# Mutating a minibinder against ImpE from Planctomycetia

Target, the ImpE protein or possibly one domain of it: MLAEGRLADAVAHQETAVAAAPTDPAARRLLVDLLAFAGRFDDALEHLARIQIDEPEWPEVEREFHRLFRSERLRTGGGREPNILPEPPPNHATRRWKAVRFLRRAEPDNAVRAIDAADAASPHVRGFINGAEFDGLRDADDRFASVLEVFRGGEYVWVPWEALRKVQLAPAAALLDQLYRPATLTFRDGTTMPVHLPLVYPVSYRTEGEFALGTDTDHVCPDNGPTRCVGGKLLLVGDGDEQMLSECRLIEVR

Starting minibinder: MTEEEFEQVSDEMFDLFGELIDARAEKEESGGKNEAEYDAEIASLLRQIAEKKAIAEAYKRSQ

The two are predicted to dock like this:
């Protein structure tokens, strides 16, 4: 189905499949995942609630979906500040949040000024991605250049790159893992944190197929305002080499 | 209805889904105890979800 076209076509096809087999939990779980990619989270929850699986672990699976969708609501919603961990937040991260607020208020000149200040305060980061050394790391999107977006416990979190020792991404086991990837963060003090990493930029579901699915990235470079991205989260490494976050298995930060 | 009121309705509906998940899990864990009370709670949550959904969809159609 996904190999045949756009996400909207895949959703429509799966809606038909569920209508034809309304008690098939596998068919409905696939529809839930597709609706999440499409940004139709209330529809996804309605279908999730109609899945009847008589297994003791199923309620925790439902809670995990609900927590992931809550984190996404916080990321895309009305201006709620992310948790910046660990405390205290560094100046570069708080200035990137200020830029996000300026963009929400349609103040792109102020957003650029906040981004410039954040860039100036951002530490230089070195390390390895999948064993390959890098000297310089940022997100391609000016809003998140010096931070990693993280979903944890239904919350929306930013983690500065310099606060991390490593990021270990689990292999995708289900379709939803290609949108929200299970991962483990290791902080500088050795503390570990199981998380999910969103593999697409906020509101990518408002774009076409490969961007909404996170298999490609597009840059939005307005004449007035910071560079923003849609689609798959893209890291700039070294002198600007591109690395899809979805293709990372292990990121080590020196 | 304002966009802020729509967001509040959406947040309320979202929270009701969380309550529904918990109520169903508690019913299953009870082993049949208090089944009528759980069924009433679940039915109430489903009605409230349907009400919030109808409001949200009417707003979306008006935009």
């Amino acid at each position: 189905m996904l190999a045949e076209g756009r996400l909207a076509d895949a959703v429509a096809h799966q809606e038909t499949a569920v209508a034809a087999a309304p008690t098939d939990p596998a068919a409905r779980r696939l529809l839930v995942d597709l609706l999440a990619f499409a940004g139709r989270f209330d529809d996804a929850l309605e279908h999730l609630a109609r899945i009847q699986i008589d297994e003791p672990e199923w309620p925790e699976v439902e809670r995990e979906f609900h927590r992931l969708f809550r984190s996404e609501r916080l990321r895309t919603g009305g201006g709620r500040e992310p948790n910046i961990l660990p405390e205290p937040p560094p100046n570069h991260a708080t200035r990137r949040w200020k830029a996000v607020r300026f963009l929400r208020r349609a103040e792109p000149d102020n957003a650029v000024r906040a981004i410039d200040a954040a860039d100036a305060a951002s530490p230089h980061v070195r390390g390895f991605i999948n064993g390959a050394e890098f000297d310089g790391l940022r997100d391609a999107d000016d809003r998140f250049a010096s931070v990693l977006e993280v979903f944890r416990g239904g919350e929306y979190v930013w983690v500065p790159w310099e606060a991390l020792r490593k990021v270990q991404l689990a292999p995708a086991a289900a379709l939803l893992d290609q949108l929200y990837r299970p991962a483990t963060l290791t902080f500088r003090d050795g503390t570990t944190m199981p998380v999910h990493l969103p593999l697409v930029y906020p509101v990518s579901y408002r774009t076409e197929g490969e961007f909404a699915l996170g298999t490609d990235t597009d840059h939005v470079c307005p004449d007035n305002g910071p560079t923003r991205c849609v689609g798959g989260k893209l890291l700039l490494v070294g002198d600007g080499d591109e690395q899809m976050l979805s293709e990372c298995r292990l990121i080590e930060v020196r | 209805m304002t966009e802020e009121e729509f967001e509040q309705v959406s947040d309320e509906m979202f929270d009701l889904f969380g309550e529904l998940i918990d109520a169903r899990a508690e019913k299953e864990e009870s082993g049949g105890k208090n089944e009528a009370e759980y069924d009433a709670e679940i039915a109430s949550l489903l009605r409230q979800i349907a009400e919030k959904k109808a409001i949200a969809e009417a707003y979306k159609r008006s935009q």

The site was mostly helical. Target residues Leu45, Ala49, Pro59, His66 and Phe69 lay among acidic Asp42, Asp43, Glu46 and Glu62 and basic Arg63, Arg70 and Arg73. The binder's first helix ran across them, while its second approached the acidic side.

All structures and binding outcomes here were computed, not measured. Each mutant was built from and compared with the current lead, initially the starting minibinder.

## Phenylalanine 14 to tryptophan, leucine 20 to isoleucine

This pair brought a large decline in predicted affinity. Binder Phe14 had nestled among target Leu45, His66, Phe69, Arg70 and Arg73, while Leu20 grazed target Ala49. The mutant could not be placed reliably. The bulkier ring may have fitted poorly, but either mutation could have been responsible.

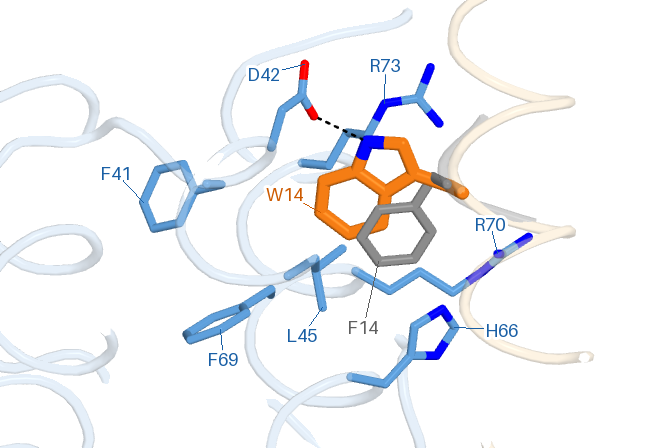
Phenylalanine 14 to tryptophan near target Leu45, His66 and Phe69, with the old side chain gray, the new one orange and target residues blue. Here and below, any dashes link polar atoms that lie close in one sampled model; the discussion ignores those that don't recur across predictions.

## Phenylalanine 14 to isoleucine

Predicted binding with Ile14 was worse than the current lead's. Isoleucine kept most of the contacts, including a backbone hydrogen bond with target His66, but no longer reached target Phe69. A shorter, branched side chain probably filled the space less well than a flat ring.

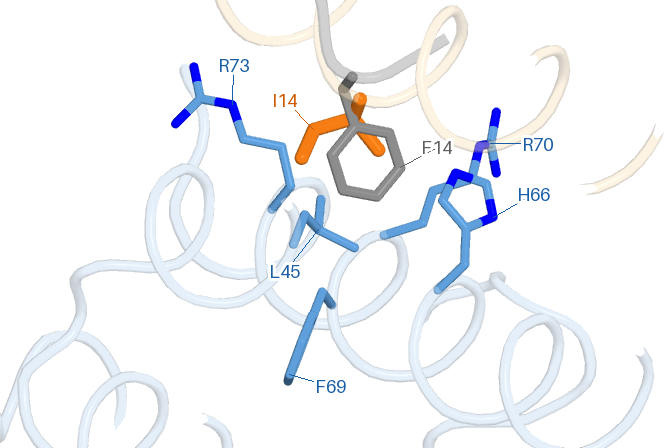
Phenylalanine 14 to isoleucine, with target Leu45, His66 and Phe69.

## Glutamate 7 to glutamine

The computed verdict on Gln7 was a gain, and this mutant became the current lead. Both the acid and its neutral amide only brushed target Arg73 from the first helix, so the contacts did not explain the improvement.

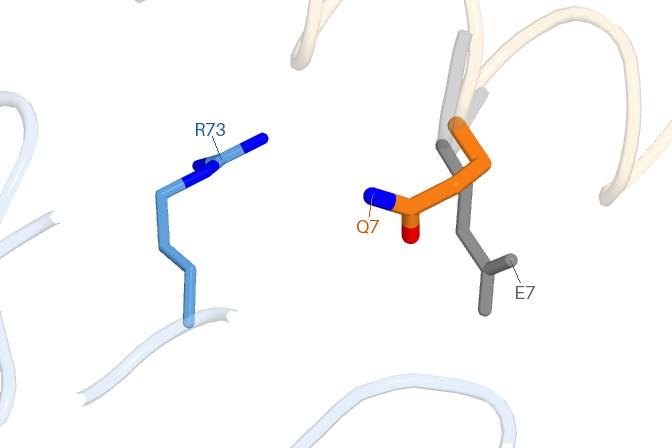
Glutamate 7 to glutamine beside target Arg73.

## Glycine 18 to alanine, aspartate 22 to glutamate

Under these mutations, predicted affinity went down. Binder Gly18 had made a backbone hydrogen bond with target His66, which Ala18 replaced with packing. Glu22 retained the aspartate's salt bridge to target Arg63. The added methyl may have hindered the helix's close approach, though neither mutation was tested alone.

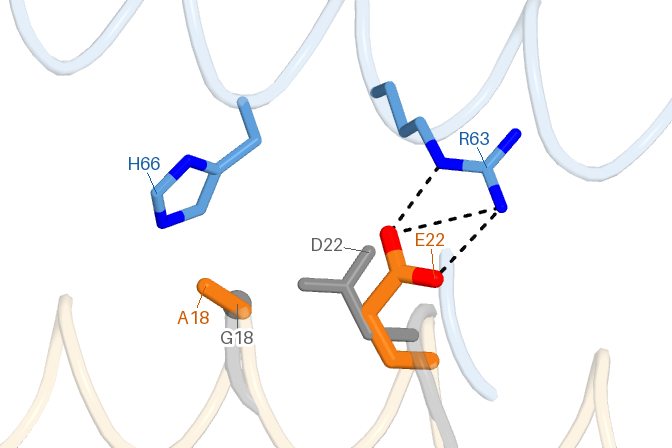
Glycine 18 to alanine and aspartate 22 to glutamate, with target Arg63 and His66.

## Serine 10 to alanine, arginine 24 to tryptophan

Judged against the current lead, this mutant's modelled hold was looser. Binder Ser10 had skimmed target Asp42 and Arg73, and Arg24 had hydrogen-bonded to the backbone of target Ala49. The binder now adopted a different pose, with its Ala10 against target Ala172 and Trp24 against target Ala10, His13 and Leu34. Trading polar groups for hydrophobic ones may have favored another surface.

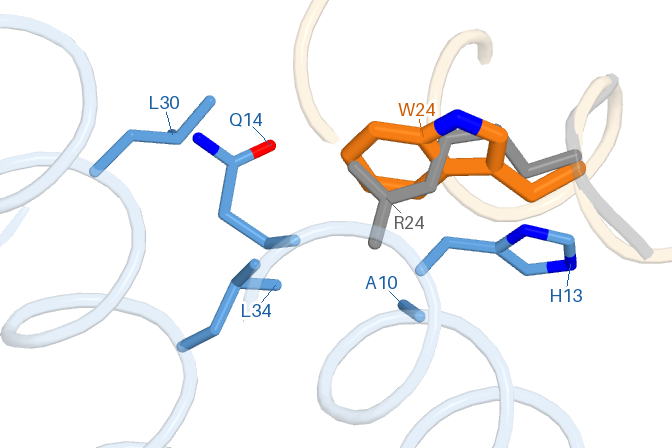
Arginine 24 to tryptophan near target Ala10, His13 and Leu34, with the old binder laid onto the new pose.

## Phenylalanine 17 to tyrosine, isoleucine 21 to valine

For this mutant, predicted affinity declined steeply. Binder Phe17 had rested against target Leu45 and Glu46, and Ile21 against target Glu62 and His66. No dependable pose emerged. Burying a hydroxyl or shortening a packing side chain could each have been costly.

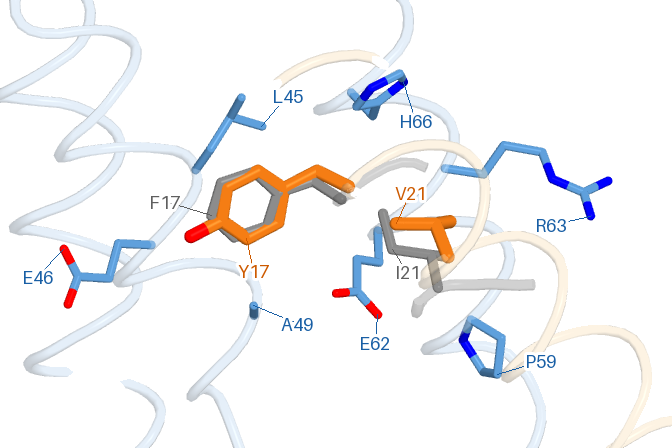
Phenylalanine 17 to tyrosine and isoleucine 21 to valine, with target Leu45, Glu46, Glu62 and His66.

## Leucine 20 to tyrosine

Tyr20 produced a large drop in computed affinity and left the binder's placement uncertain. Leucine had made only glancing contact with target Ala49, which offered little explanation. Perhaps the large polar ring disturbed the binder's own packing.

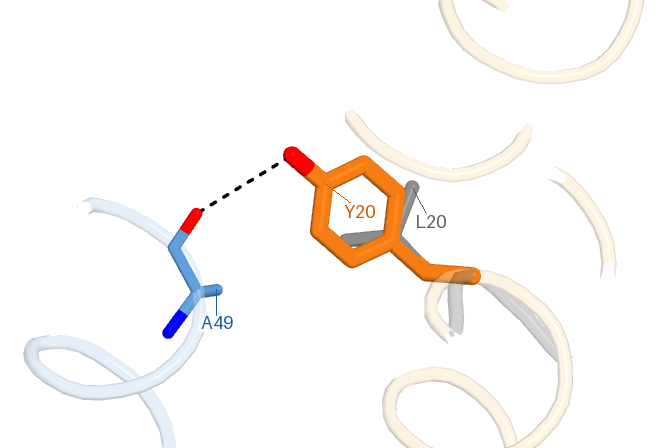
Leucine 20 to tyrosine near target Ala49.

## Leucine 20 to isoleucine

Predicted binding with Ile20 alone was worse than the current lead's. The light touch on target Ala49 disappeared. Binder Phe17 picked up that alanine and Ile21 reached target Arg63, but Met13 left target Asp42. Together with the tyrosine result, this suggested that leucine's shape helped seat the helix.

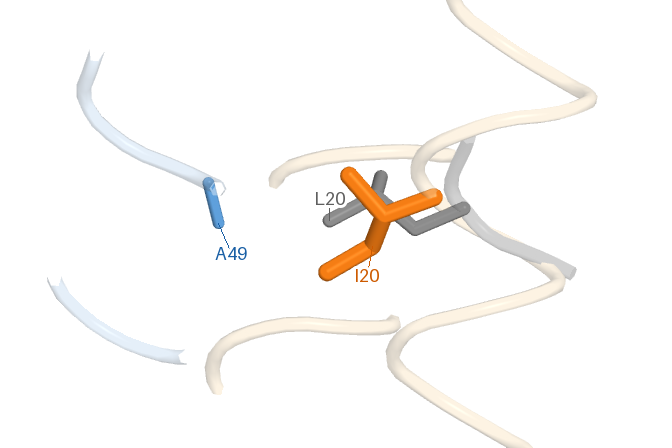
Leucine 20 to isoleucine near target Ala49.

## Phenylalanine 14 to serine

The computed verdict on Ser14 was a heavy loss, and no trustworthy pose was found. Small, polar serine presumably left empty the space the ring had filled between target Leu45, Phe69 and their neighbors.

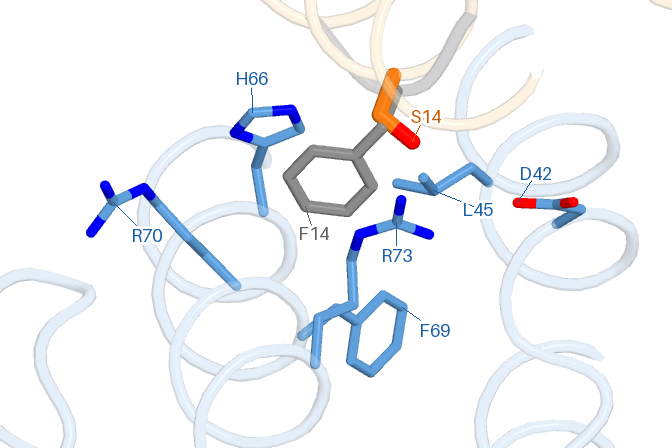
Phenylalanine 14 to serine, laid onto the earlier design's pose, with target Leu45, His66 and Phe69.

## Aspartate 22 to tyrosine

With Tyr22, predicted affinity went down sharply. The salt bridge to target Arg63 vanished, and tyrosine found no lasting partner. New packing of binder Ile21 against Arg63 and Arg24 against target Ala49 apparently could not replace the charge pair.

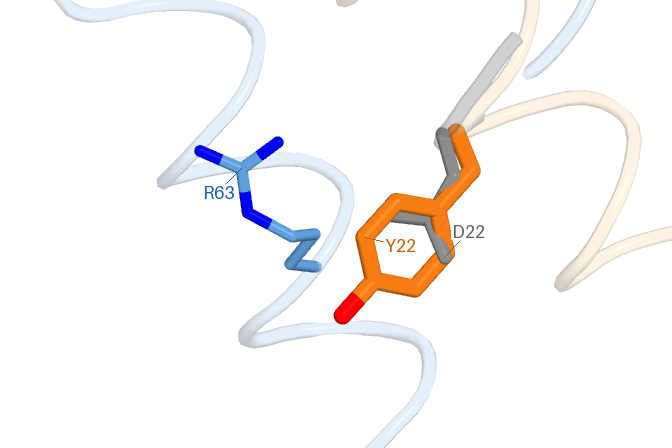
Aspartate 22 to tyrosine near target Arg63.

## Methionine 13 to leucine, aspartate 22 to glutamate

This mutant's modelled hold was firmer, and both mutations entered the current lead. Binder Leu13 lay against target Asp42 as methionine had, Glu22 kept the bridge to target Arg63, and binder Lys53 gained packing against Asp42. Leucine's lower flexibility or glutamate's greater preference for helices may have helped. The result also cast suspicion on Ala18 in the earlier Glu22 mutant.

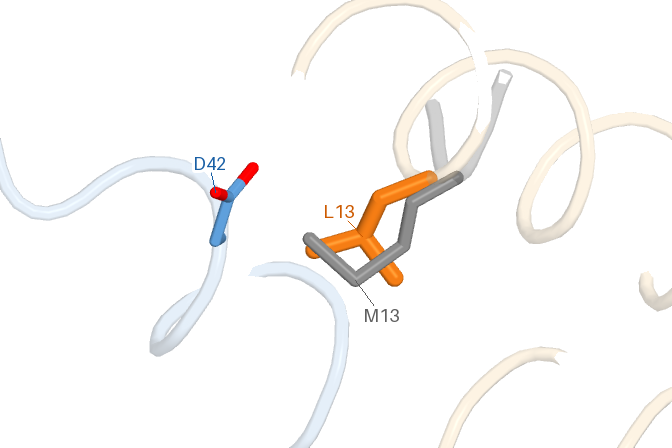
Methionine 13 to leucine beside target Asp42.

## Aspartate 11 to asparagine, phenylalanine 14 to tryptophan

For this pair, predicted affinity declined greatly. Binder Asn11 reduced a salt bridge with target Arg73 to a hydrogen bond. Trp14 reached target Phe41 and hydrogen-bonded to target Asp42, but stopped packing against target His66. Both mutants containing Trp14 thus fared poorly, though each carried a second mutation.

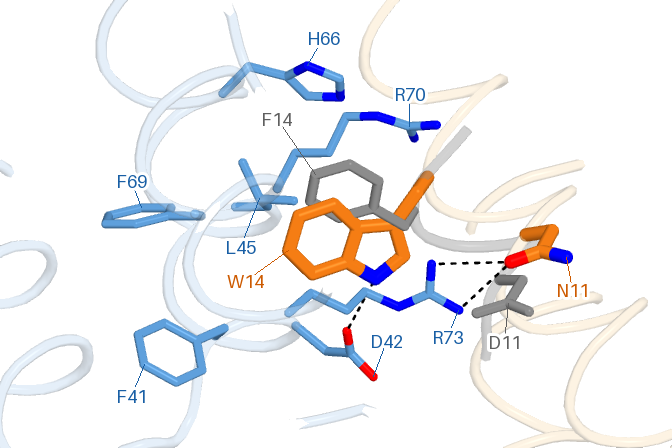
Aspartate 11 to asparagine and phenylalanine 14 to tryptophan, with target Phe41, Asp42, His66 and Arg73.

## Glutamine 7 to aspartate, glutamate 22 to lysine

Computed affinity fell far below the current lead's. Binder Asp7 gained a salt bridge and backbone hydrogen bond with target Arg73, but Lys22 lost target Arg63. The lead's hydrogen bond from binder Ser10 to Arg73 also went, as did some packing by Leu13 and Phe14. Facing an arginine with another positive charge plausibly outweighed the new bridge.

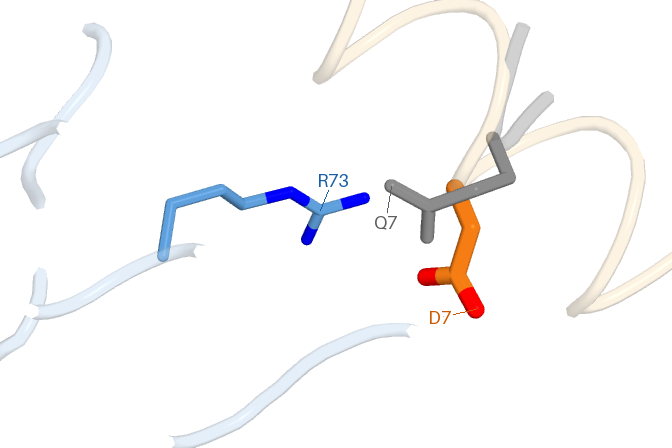
Glutamine 7 to aspartate beside target Arg73.

## Aspartate 15 to glutamate

Predicted binding with Glu15 was on par with the current lead's, so aspartate stayed. Neither acid made persistent contact with the target from this spot on the first helix, leaving the extra length little to affect.

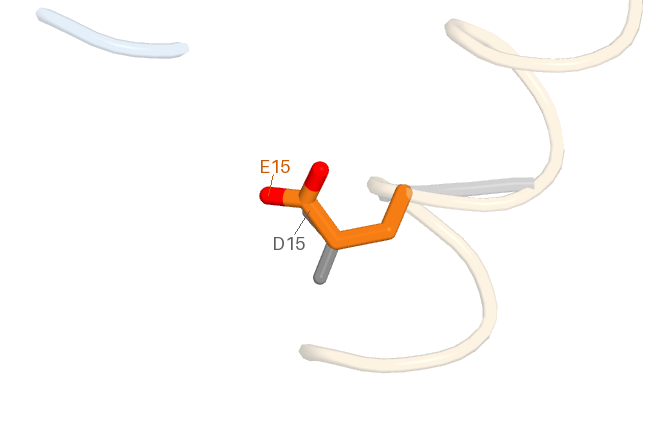
Aspartate 15 to glutamate, with no target residue close enough to draw.

## Phenylalanine 17 to tryptophan

The computed verdict on Trp17 was a loss. It still lay against target Leu45 and Glu46, but binder Ser10 lost its bond to target Arg73 and Lys53 its packing against target Asp42. The larger ring may have nudged the binder out of position.

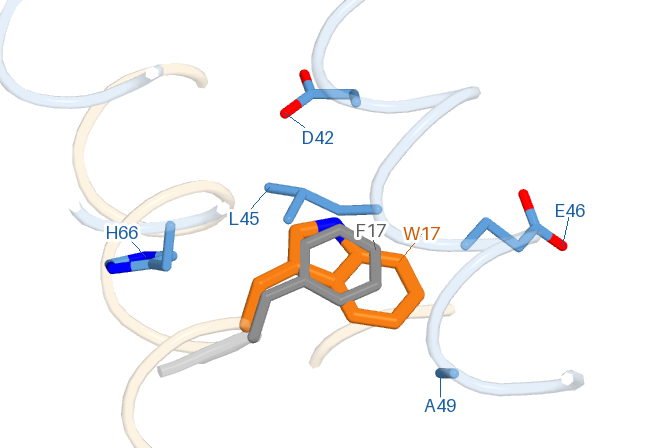
Phenylalanine 17 to tryptophan, with target Asp42, Leu45 and Glu46.

## Phenylalanine 17 to leucine, lysine 53 to arginine

Under these mutations, predicted affinity dropped substantially. Binder Leu17 still met target Leu45 and Glu46. On the second helix, Arg53 kept salt bridges to target Asp43 and Glu46 but lost lysine's packing against Asp42. Hydrogen bonds from binder Ser10 and Gly18 also disappeared, suggesting that preserving hydrophobicity and charge had not preserved the fit.

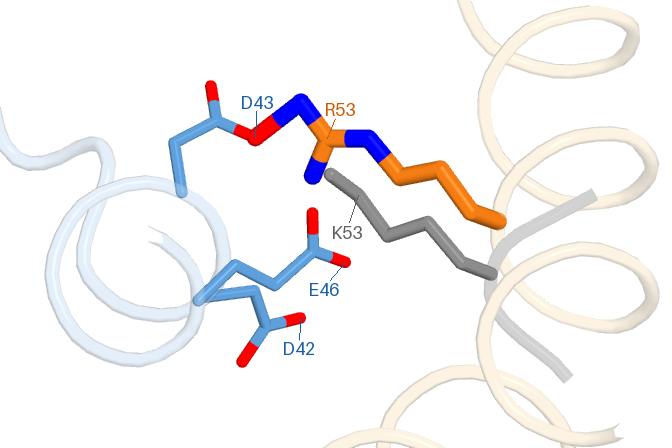
Lysine 53 to arginine, with target Asp42, Asp43 and Glu46.

## Phenylalanine 14 to leucine, glutamate 22 to lysine

This mutant's modelled hold was much looser. Binder Leu14 reached neither Leu45 nor Phe69 of the target, and Lys22 again gave up target Arg63. New polar contacts from binder Gln7 and Lys53 seemingly did not make up for weakening both positions.

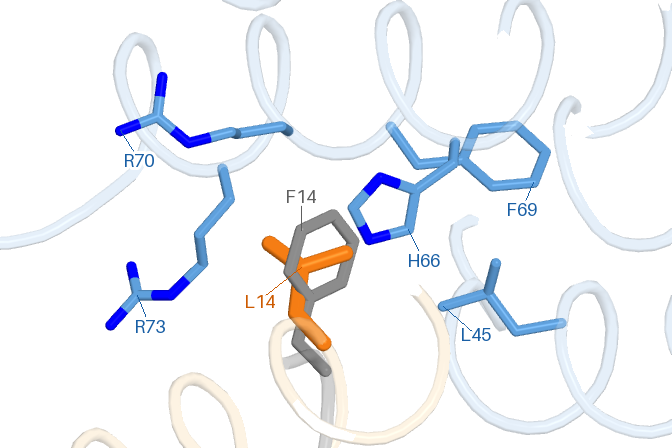
Phenylalanine 14 to leucine, with target Leu45, His66 and Phe69.

## Arginine 24 to lysine, leucine 46 to phenylalanine

For this mutant, predicted affinity improved, and both mutations were kept. Binder Lys24 preserved the hydrogen bond to target Ala49's backbone and added a salt bridge to target Glu62. On the second helix, binder Phe46 reached Ala49, whereas leucine had lacked a stable target contact. Binder Phe17 also gained target Asp42. Either the charge pair or the added packing could have driven the gain.

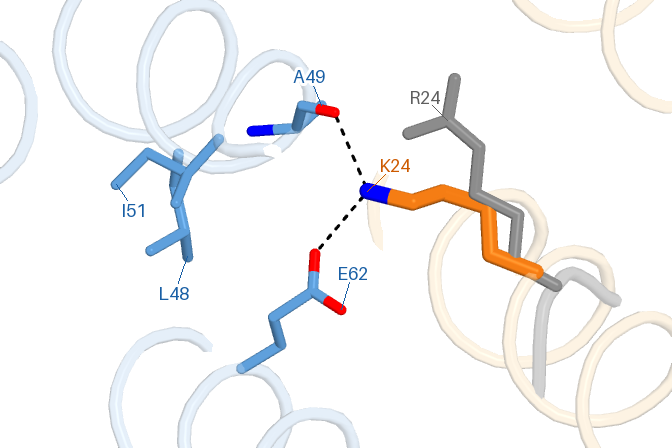
Arginine 24 to lysine, with target Ala49 and Glu62.

## The final design

The best design carried Gln7, Leu13, Glu22, Lys24 and Phe46. It was predicted to bind far better than the starting minibinder, with a confidently modelled interface.

Final sequence: MTEEEFQQVSDELFDLFGELIEAKAEKEESGGKNEAEYDAEIASLFRQIAEKKAIAEAYKRSQ

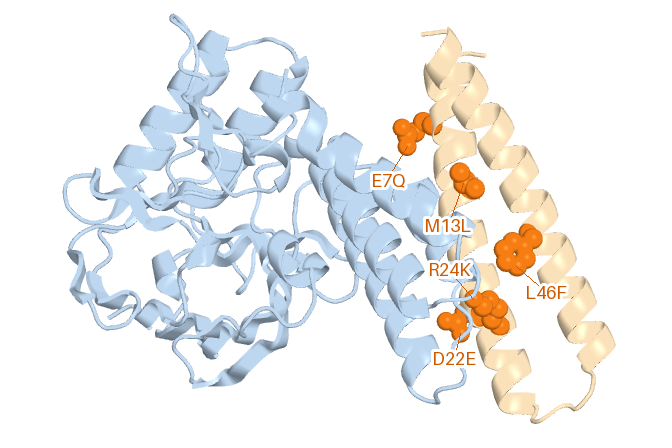
The final complex, with the target pale blue, the binder pale orange and side chains that differ from the start as orange spheres.

## What this target wants from a binder

The predictions favored a closely fitted hydrophobic center: phenylalanine at binder position 14, reaching target Leu45, His66 and Phe69, and another at 17, against target Leu45 and Glu46. Leucine was preferred at 20 despite its minimal contact. Gly18 and Ile21 beside target His66 also seemed worth keeping, though they were changed only in pairs.

Around that center, the predictions favored complementary charges: acids at binder positions 11 and 22 for target Arg73 and Arg63, and lysines at 24 and 53 for target Glu62 and the Asp43–Glu46 patch. Of these, only position 22 was tested alone. Neutral Gln7 helped, while Leu13 and Phe46 supplied edge packing in improved double mutants.

The predictions argued against resizing either central phenylalanine, placing tyrosine or isoleucine at 20, or removing the negative charge at 22. New contacts were no assurance of better predicted binding when established ones were lost.